Researcher: A loop leucine set among glutamates marks this site on UPF0102 protein HZ996_01660, from Flavobacteriales. The binder is an antibody Fv.

Target: MTHAQEFGRWGEDKATNFLARLGYEILERNWRGAEGEIDILARHENEMVVVEVKTRAEPVDGDEYIRDAQAHRLLDAAEFWMEKRNLEAELRCDLILVIGNSENYRIKHIQDAWRGGPQEL

Starting design: VH: QVQLVQSGAEVKKPGASVKVSCKASGYTFTRHRISWVRQAPGQGLEWMGWILPRRGKTSYNQKLQGRVTMTTDTSTSTAYMELRSLRSDDTAVYYCARLPKQGKDNKAYWGQGTLVTVSS VL: DIVMTQSPDSLAVSLGERATINCKSSQSLFFDFVKKNLLTWYQQKPGQPPKLLIYWASTRASGVPDRFSGSGSGTDFTLTISSLQAEDVAVYYCQSSQFNSITFGQGTKLEIK

The predicted pose of the binder on its target:
């Protein structure tokens, strides 16, 4: 495992623990669908939450959203996961930024981070 | 606020087709299924099918025998329902609706209805 | 295919009295993910689209008066209006929601006796 892979895995572990403390039920990690991989799939308040995790040593401009193409792939993967289970539920796509290192880091949770266009609600 | 606004009434002859539009506003159009439901005069509600706009995925009532096609235009947040090979018993008010999901969002929104009359 | 059967087809009830409408499904409507029965009740007045009354078999929608209540589980469900008001004259529908399909009951017409 490379240092970059270890850093990414560390960030995902921190994101997972963060969500669990907030009462999220973790359903899948690193799940592969036909259209792509989901970092974290969770349930919260009867809502399905697809979570993308970005791990950075320093803040990066443009990191605080999920690009439309990626959001569509994540939502397709989550919908496939649900279809195999005969499930139709409210679906949300969130972003977690883990910024820093093991000694000094912070987490930013951006709910519904997919809103790249002028969509209502 | 959430609104579903439908196209106006239509009069058709048997054998023709009709396409009803439903313009959505006040929510993220691509995240919610749109159902189509019809009601013949003096009769109950009949579910025709749904479409999920983001993927174009549909599910249709088998009793419509492949005569129905549902589509969307995500750039205008508009759903369409086309019914072909019209018969007199297709005379009904046609509704588009965002019906309650199995999860957190348990609200229902209905369009105003579109009367389609099929007569010789 | 789920079949939804309402009873009675129509009823007349005096103002202030209790009205009871039954709905039976051909299959259980219990949905394990949310631990709820996916049974919905609508009210429809002439010339209007249906209005949501009850979801998850027993939860009142926002703005619905307390006199409306839903009960039941599995395949047998009941809508109760505890003290009928004049504005409650309508047709009432139950609806099942399964993964790929939606089915309405045939409707129950409620009138003032």
């Amino acid at each position: 495992m490379t240092h970059a892979q270890e850093f990414g895995r560390w960030g995902e572990d921190k994101a997972t623990n963060f969500l669990a403390r907030l009462g999220y039920e973790i359903l899948e990690r690193n799940w592969r669908g036909a259209e792509g991989e989901i970092d974290i799939l969770a349930r919260h308040e009867n809502e399905m939450v697809v979570v993308e995790v970005k791990t950075r040593a320093e803040p990066v401009d443009g990191d605080e959203y999920i690009r439309d193409a990626q959001a569509h792939r994540l939502l397709d993967a989550a919908e496939f996961w649900m279809e195999k289970r005969n499930l139709e539920a409210e679906l949300r796509c969130d972003l977690i930024l883990v910024i820093g290192n093991s000694e000094n880091y912070r987490i930013k949770h951006i709910q519904d981070a997919w809103r790249g266009g002028p969509q209502e609600l | 606020q959430v609104q579903l606004v439908q196209s106006g009434a239509e009069v058709k002859k048997p054998g023709a087709s009709v396409k009803v539009s439903c313009k959505a506003s006040g929510y993220t159009f691509t995240r919610h299924r749109i159902s189509w439901v019809r009601q013949a005069p003096g009769q109950g509600l009949e579910w025709m099918g749904w479409i999920l706009p983001r993927r174009g995925k549909t599910s249709y009532n088998q009793k419509l025998q492949g005569r129905v096609t549902m589509t969307t235009d995500t750039s205008t947040s508009t759903a369409y329902m086309e019914l072909r090979s019209l018969r007199s018993d297709d005379t009904a008010v046609y509704y588009c609706a965002r019906l309650p999901k199995q999860g957190k969002d348990n609200k229902a929104y209905w369009g105003q209805g579109t009367l389609v009359t099929v007569s010789s | 295919d789920i079949v939804m059967t309402q009873s009675p087809d129509s009823l007349a009830v005096s103002l202030g009295e209790r009205a009871t409408i039954n709905c039976k499904s051909s299959q259980s409507l219990f949905f394990d993910f949310v631990k709820k029965n996916l049974l919905t009740w609508y009210q429809q007045k002439p010339g209007q689209p249906p209005k949501l009354l009850i979801y998850w078999a027993s939860t009142r929608a926002s703005g619905v008066p307390d006199r409306f209540s839903g009960s039941g589980s599995g395949t047998d469900f009941t809508l109760t209006i505890s003290s009928l008001q004049a504005e409650d004259v309508a047709v009432y529908y139950c609806q099942s929601s399964q993964f790929n399909s939606i089915t309405f009951g045939q409707g129950t017409k409620l009138e003032i006796k």

Modeller: All structures and binding effects here are computed, not measured. Numbering is sequential along each chain. Binder residues carry VH or VL, and unmarked ones are the target's. Each trial edits the best design so far, the template.

Researcher: Trial 1 is VH T30→I/VH K104→N/VL F99→K. The threonine grazes Q119, the lysine pairs with E45, and the phenylalanine lies against E83, N86, L87 and E88. What happens to binding?

Modeller: The edits are predicted to impair it. No reliable pose emerges. Losing the charge pair or the ring's packing could be responsible.

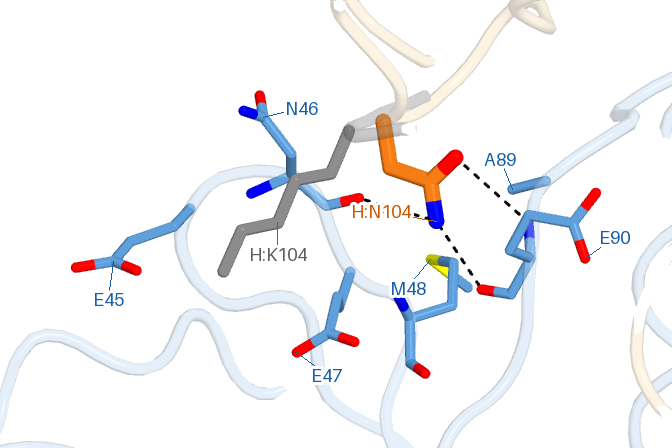
VH K104→N, old side chain gray and new orange, with target residues including E45, E47 and E90 in blue. Dashes in these pictures mark polar contacts in a single prediction; a bond that most other predictions lack is treated as absent in the text.

Researcher: Trial 2 is VH R33→S/VH R55→H/VH G103→D. VH R33 pairs with E88, VH R55 with E79 and E83, and the glycine skims E88 and E90. Harmful or helpful to the complex?

Modeller: Very harmful, as modelled, with no dependable placement. Removing two positive charges and adding a negative one probably suits this acidic surface poorly.

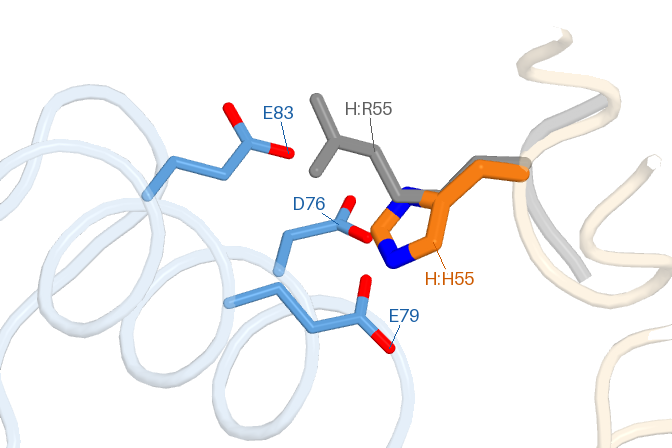
VH R55→H, overlaid on the template's pose, beside D76, E79 and E83.

Researcher: Trial 3, VH K104→L/VL V34→H, replaces the lysine paired with E45 and a valine touching N46. Does it bind less or more avidly?

Modeller: Less avidly, by prediction. Its contacts are uncertain, though the lost lysine charge is again a suspect.

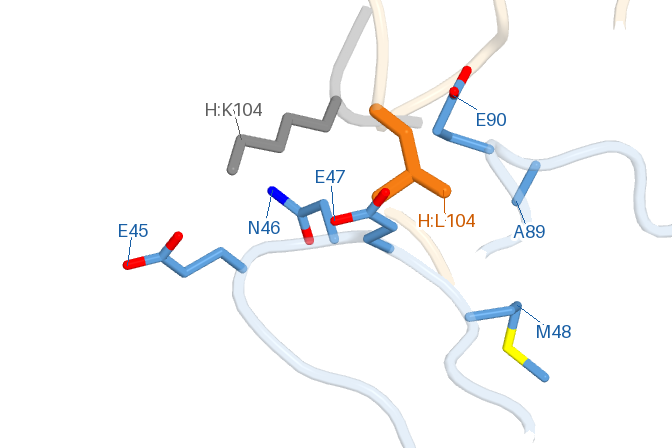
VH K104→L, overlaid on the template's pose, near E45, E47 and E90.

Researcher: Trial 4 is VH T28→I/VH R54→S. The threonine touches Q119, while the arginine lies along H72 and L75 and pairs with D76 and E79. Harmful or helpful?

Modeller: Very harmful, apparently, and the prediction settles on no pose. Serine lacks the reach and charge to bridge those helix acids, which likely matters, though neither edit is isolated.

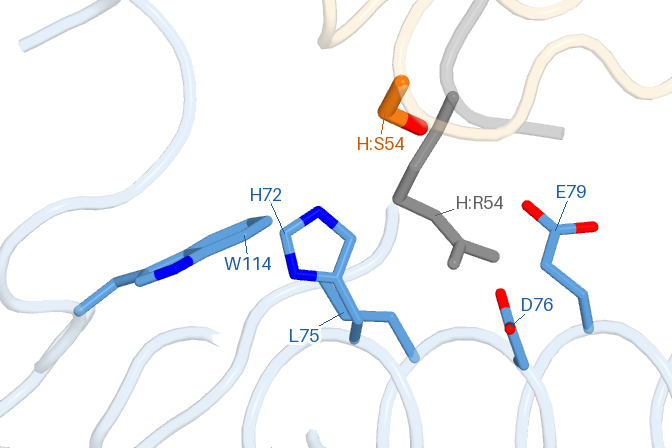
VH R54→S beside H72, L75, D76 and E79.

Researcher: Trial 5 is VL F33→V. The phenylalanine rests against R43, M48 and L87, its backbone hydrogen-bonded to R43. Verdict?

Modeller: Strongly detrimental in the prediction, leaving the starting design as template. No trustworthy pose emerges, but valine may cover too little of that patch in this background.

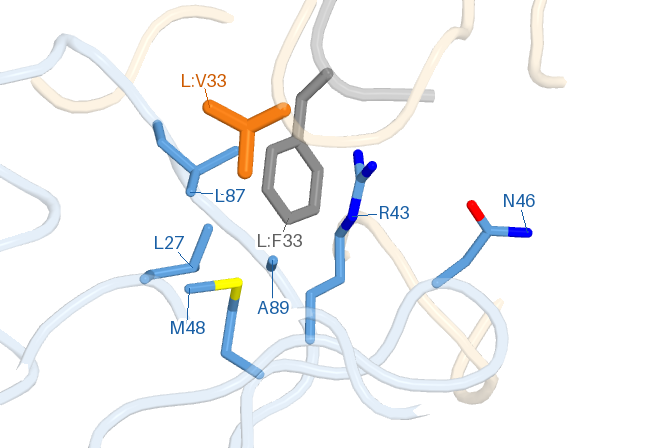
VL F33→V near R43, M48 and L87.

Researcher: Trial 6 is VH T30→I/VL F33→V/VL F99→I, changing the residues by Q119, on M48 and L87, and across E83 and N86 to E88. Does it damage the interface?

Modeller: No, predicted binding benefits, and all three edits enter the template. VH I30 brushes W114 and G116. VL V33 keeps the R43 bond and nestles against M48, W81 and L87. VL I99 retains the ring's partners and adds a hydrogen bond from its backbone to N86. Since the valine alone fares badly, its companions may let the loops seat differently.

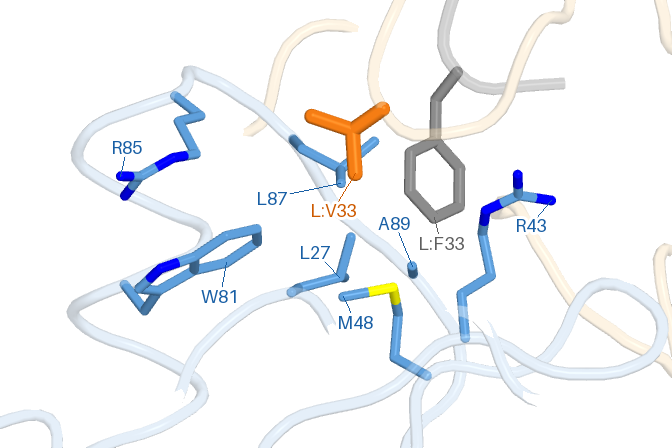
VL F33→V among R43, M48, W81 and L87.

Researcher: Trial 7 is VH D105→H/VL V33→Y. The aspartate's backbone bonds to E90, and the valine holds the contacts just described. And binding?

Modeller: Severely impaired, as computed. The histidine touches and hydrogen-bonds to E90, but the tyrosine keeps only W81, losing R43, M48 and L87. It may fit poorly in this arrangement, though the histidine could contribute.

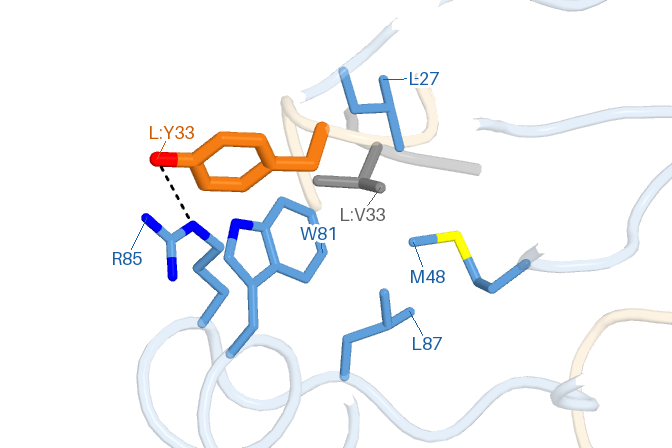
VL V33→Y near M48, W81 and L87.

Researcher: Trial 8, VL I99→N, replaces the isoleucine against E83, N86, L87 and E88. Does that help or harm the complex?

Modeller: It is predicted to harm it greatly, leaving no credible pose. Asparagine is similar in size but polar, suggesting that nonpolar packing matters here.

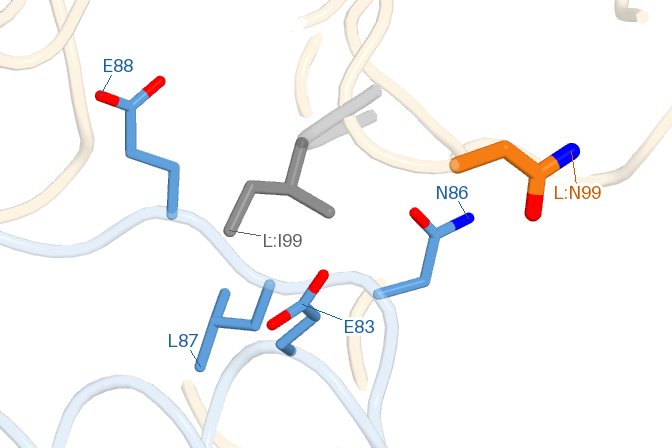
VL I99→N, overlaid on the template's pose, beside E83, N86, L87 and E88.

Researcher: Trial 9, VH Y27→N/VL I99→N, replaces that same isoleucine and a tyrosine without lasting target contact. Less or more avid than the template?

Modeller: Far less avid, by prediction, and again without a clear placement. VL I99→N is probably explanation enough.

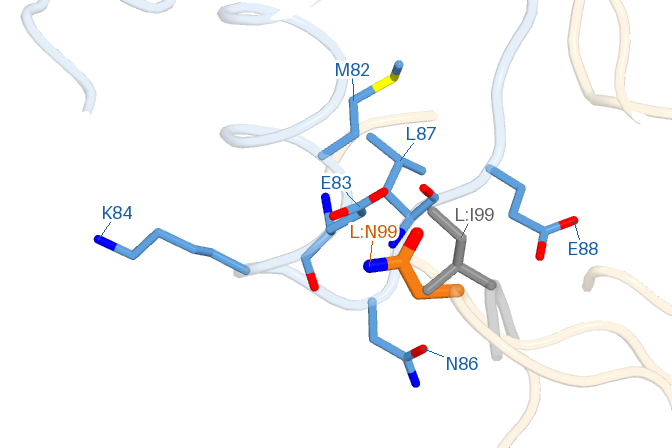
VL I99→N near E83, N86, L87 and E88.

Researcher: Trial 10 is VH G26→F/VH R54→H/VL I99→H. The glycine just reaches L121, the arginine bridges D76 and E79, and the isoleucine covers E83 and N86 to E88. Helpful or harmful?

Modeller: Very harmful, the prediction suggests. The phenylalanine only skims E120 and L121. VH H54 hydrogen-bonds to H72 and D76 but forms no salt bridges, and VH R55 loses its bridge to E79. VL H99 bonds to E79 and leaves E88. Hydrogen bonds seem poor compensation for those charge pairs, although the edits' effects cannot be separated.

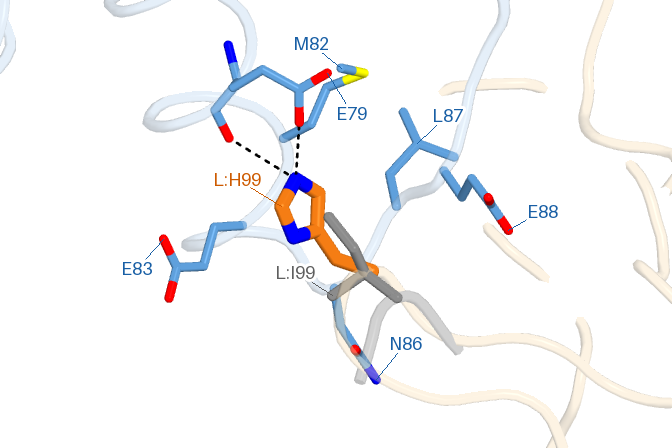
VL I99→H among E79, M82, E83, N86 and L87.

Researcher: Trial 11 is VL F31→N/VL L38→I. The phenylalanine leans on N86 and L87, and the leucine grazes L87. Verdict?

Modeller: Beneficial, as modelled, so both join the template. The asparagine hydrogen-bonds to the backbone of R85 and N86, the isoleucine makes no persistent contact, and VL V33 gains R85. A small amide plausibly suits that exposed backbone, but neither edit appears alone.

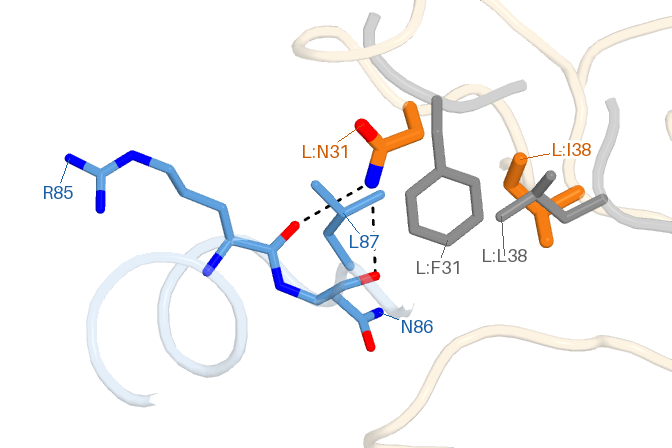
VL F31→N/VL L38→I beside R85, N86 and L87.

Researcher: Trial 12 is VH R31→D/VH D105→Y. The arginine now bonds to L91's backbone, and the aspartate's backbone to E90. Is the interface damaged?

Modeller: No, predicted binding roughly holds, and the template stays. VH D31 pairs with R115, while the tyrosine keeps the backbone bond and rests on E90. Losses elsewhere, including the VH K104 salt bridge to E47, may offset these gains.

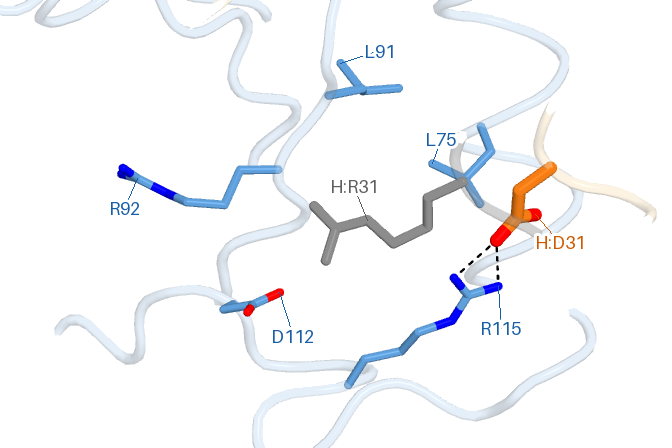
VH R31→D near L91, D112 and R115.

Researcher: Trial 13 is VH K104→V/VL I99→L. The lysine pairs with E47, close to the like-charged R92, and the isoleucine touches E83 and N86 to E88. The effect on binding?

Modeller: It is expected to weaken. The valine contacts N46, A89 and E90 with no charge pair, and the leucine bonds through its backbone to N86 but loses E88. Every variant lacking this lysine fares worse, hinting that its charge matters, though each carries other edits.

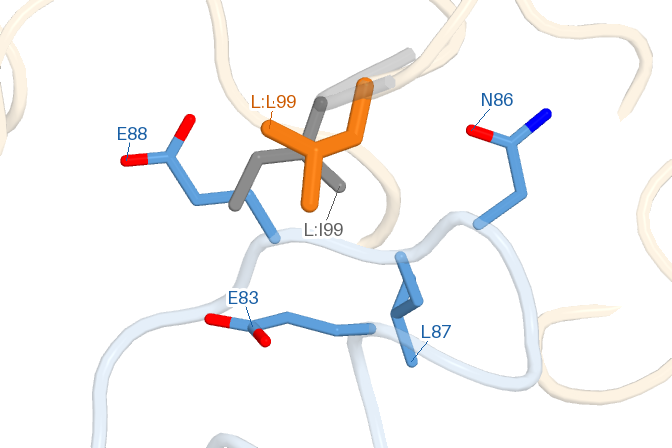
VL I99→L beside E83, N86, L87 and E88.

Researcher: Trial 14, VH K101→S, replaces a lysine lying across E88, A89 and E90. Harmful or helpful to the complex?

Modeller: Helpful in the prediction, and it enters the template. Serine hydrogen-bonds to E90, VH H32 settles against E90, and VH I30 and VH R31 engage W114, while VH Q102 gives up its A89 and E90 contacts. The lysine has no salt bridge to lose, so a short hydroxyl side chain may simply fit better.

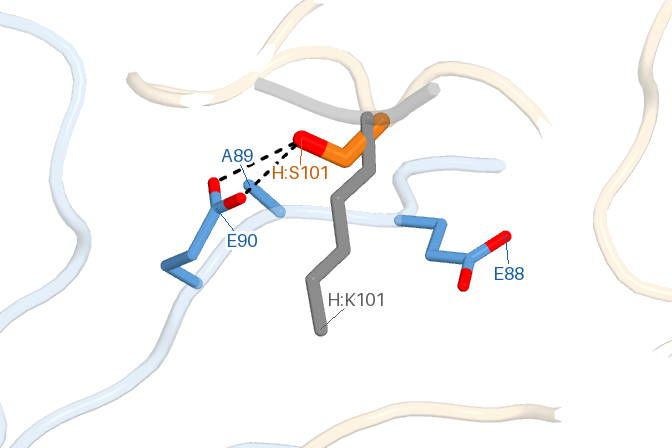
VH K101→S beside E88, A89 and E90.

Researcher: Trial 15, VH S101→L/VL N100→Y, replaces that E90-bonded serine and an asparagine brushing E83. Less or more avid?

Modeller: Less avid, as computed. The leucine spans E88 to E90 without the hydrogen bond, and the tyrosine bonds to E83. VH I30 and VH R54 lose W114. Renewed bulk at VH 101 is a plausible cause, though the tyrosine may share the blame.

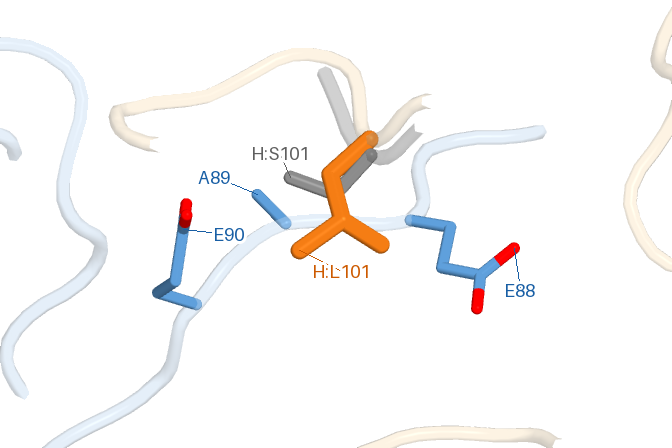
VH S101→L beside E88, A89 and E90.

Researcher: Which design ranks highest overall?

Modeller: The trial 14 variant, predicted to bind far better than the start. It carries VH T30→I/VH K101→S/VL F31→N/VL F33→V/VL L38→I/VL F99→I.

Its sequence: VH: QVQLVQSGAEVKKPGASVKVSCKASGYTFIRHRISWVRQAPGQGLEWMGWILPRRGKTSYNQKLQGRVTMTTDTSTSTAYMELRSLRSDDTAVYYCARLPSQGKDNKAYWGQGTLVTVSS VL: DIVMTQSPDSLAVSLGERATINCKSSQSLFNDVVKKNILTWYQQKPGQPPKLLIYWASTRASGVPDRFSGSGSGTDFTLTISSLQAEDVAVYYCQSSQINSITFGQGTKLEIK

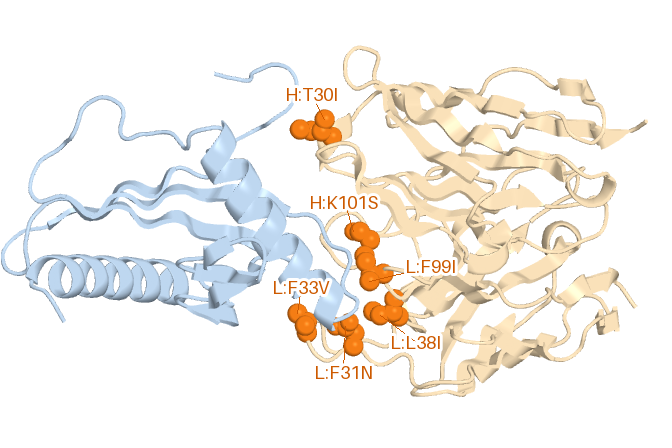
The final complex, target pale blue and binder pale orange, with side chains that differ from the start as orange spheres.

Researcher: What does this target want from a binder?

Modeller: The predictions favor long, positive side chains where they can pair with acids: VH R54 and VH R55 at D76 and E79, VH K57 at E83, and VH K104 at E47. At VH 101, beside E90, they prefer a small hydrogen-bond donor. Around L87 they favor isoleucine at VL 99, an amide at VL 31 to meet the target backbone, and valine at VL 33, which succeeds here only alongside VH I30 and VL I99. They argue against removing the paired positive charges, making VL 99 polar or enlarging VH 101, although much of that evidence comes from combined edits.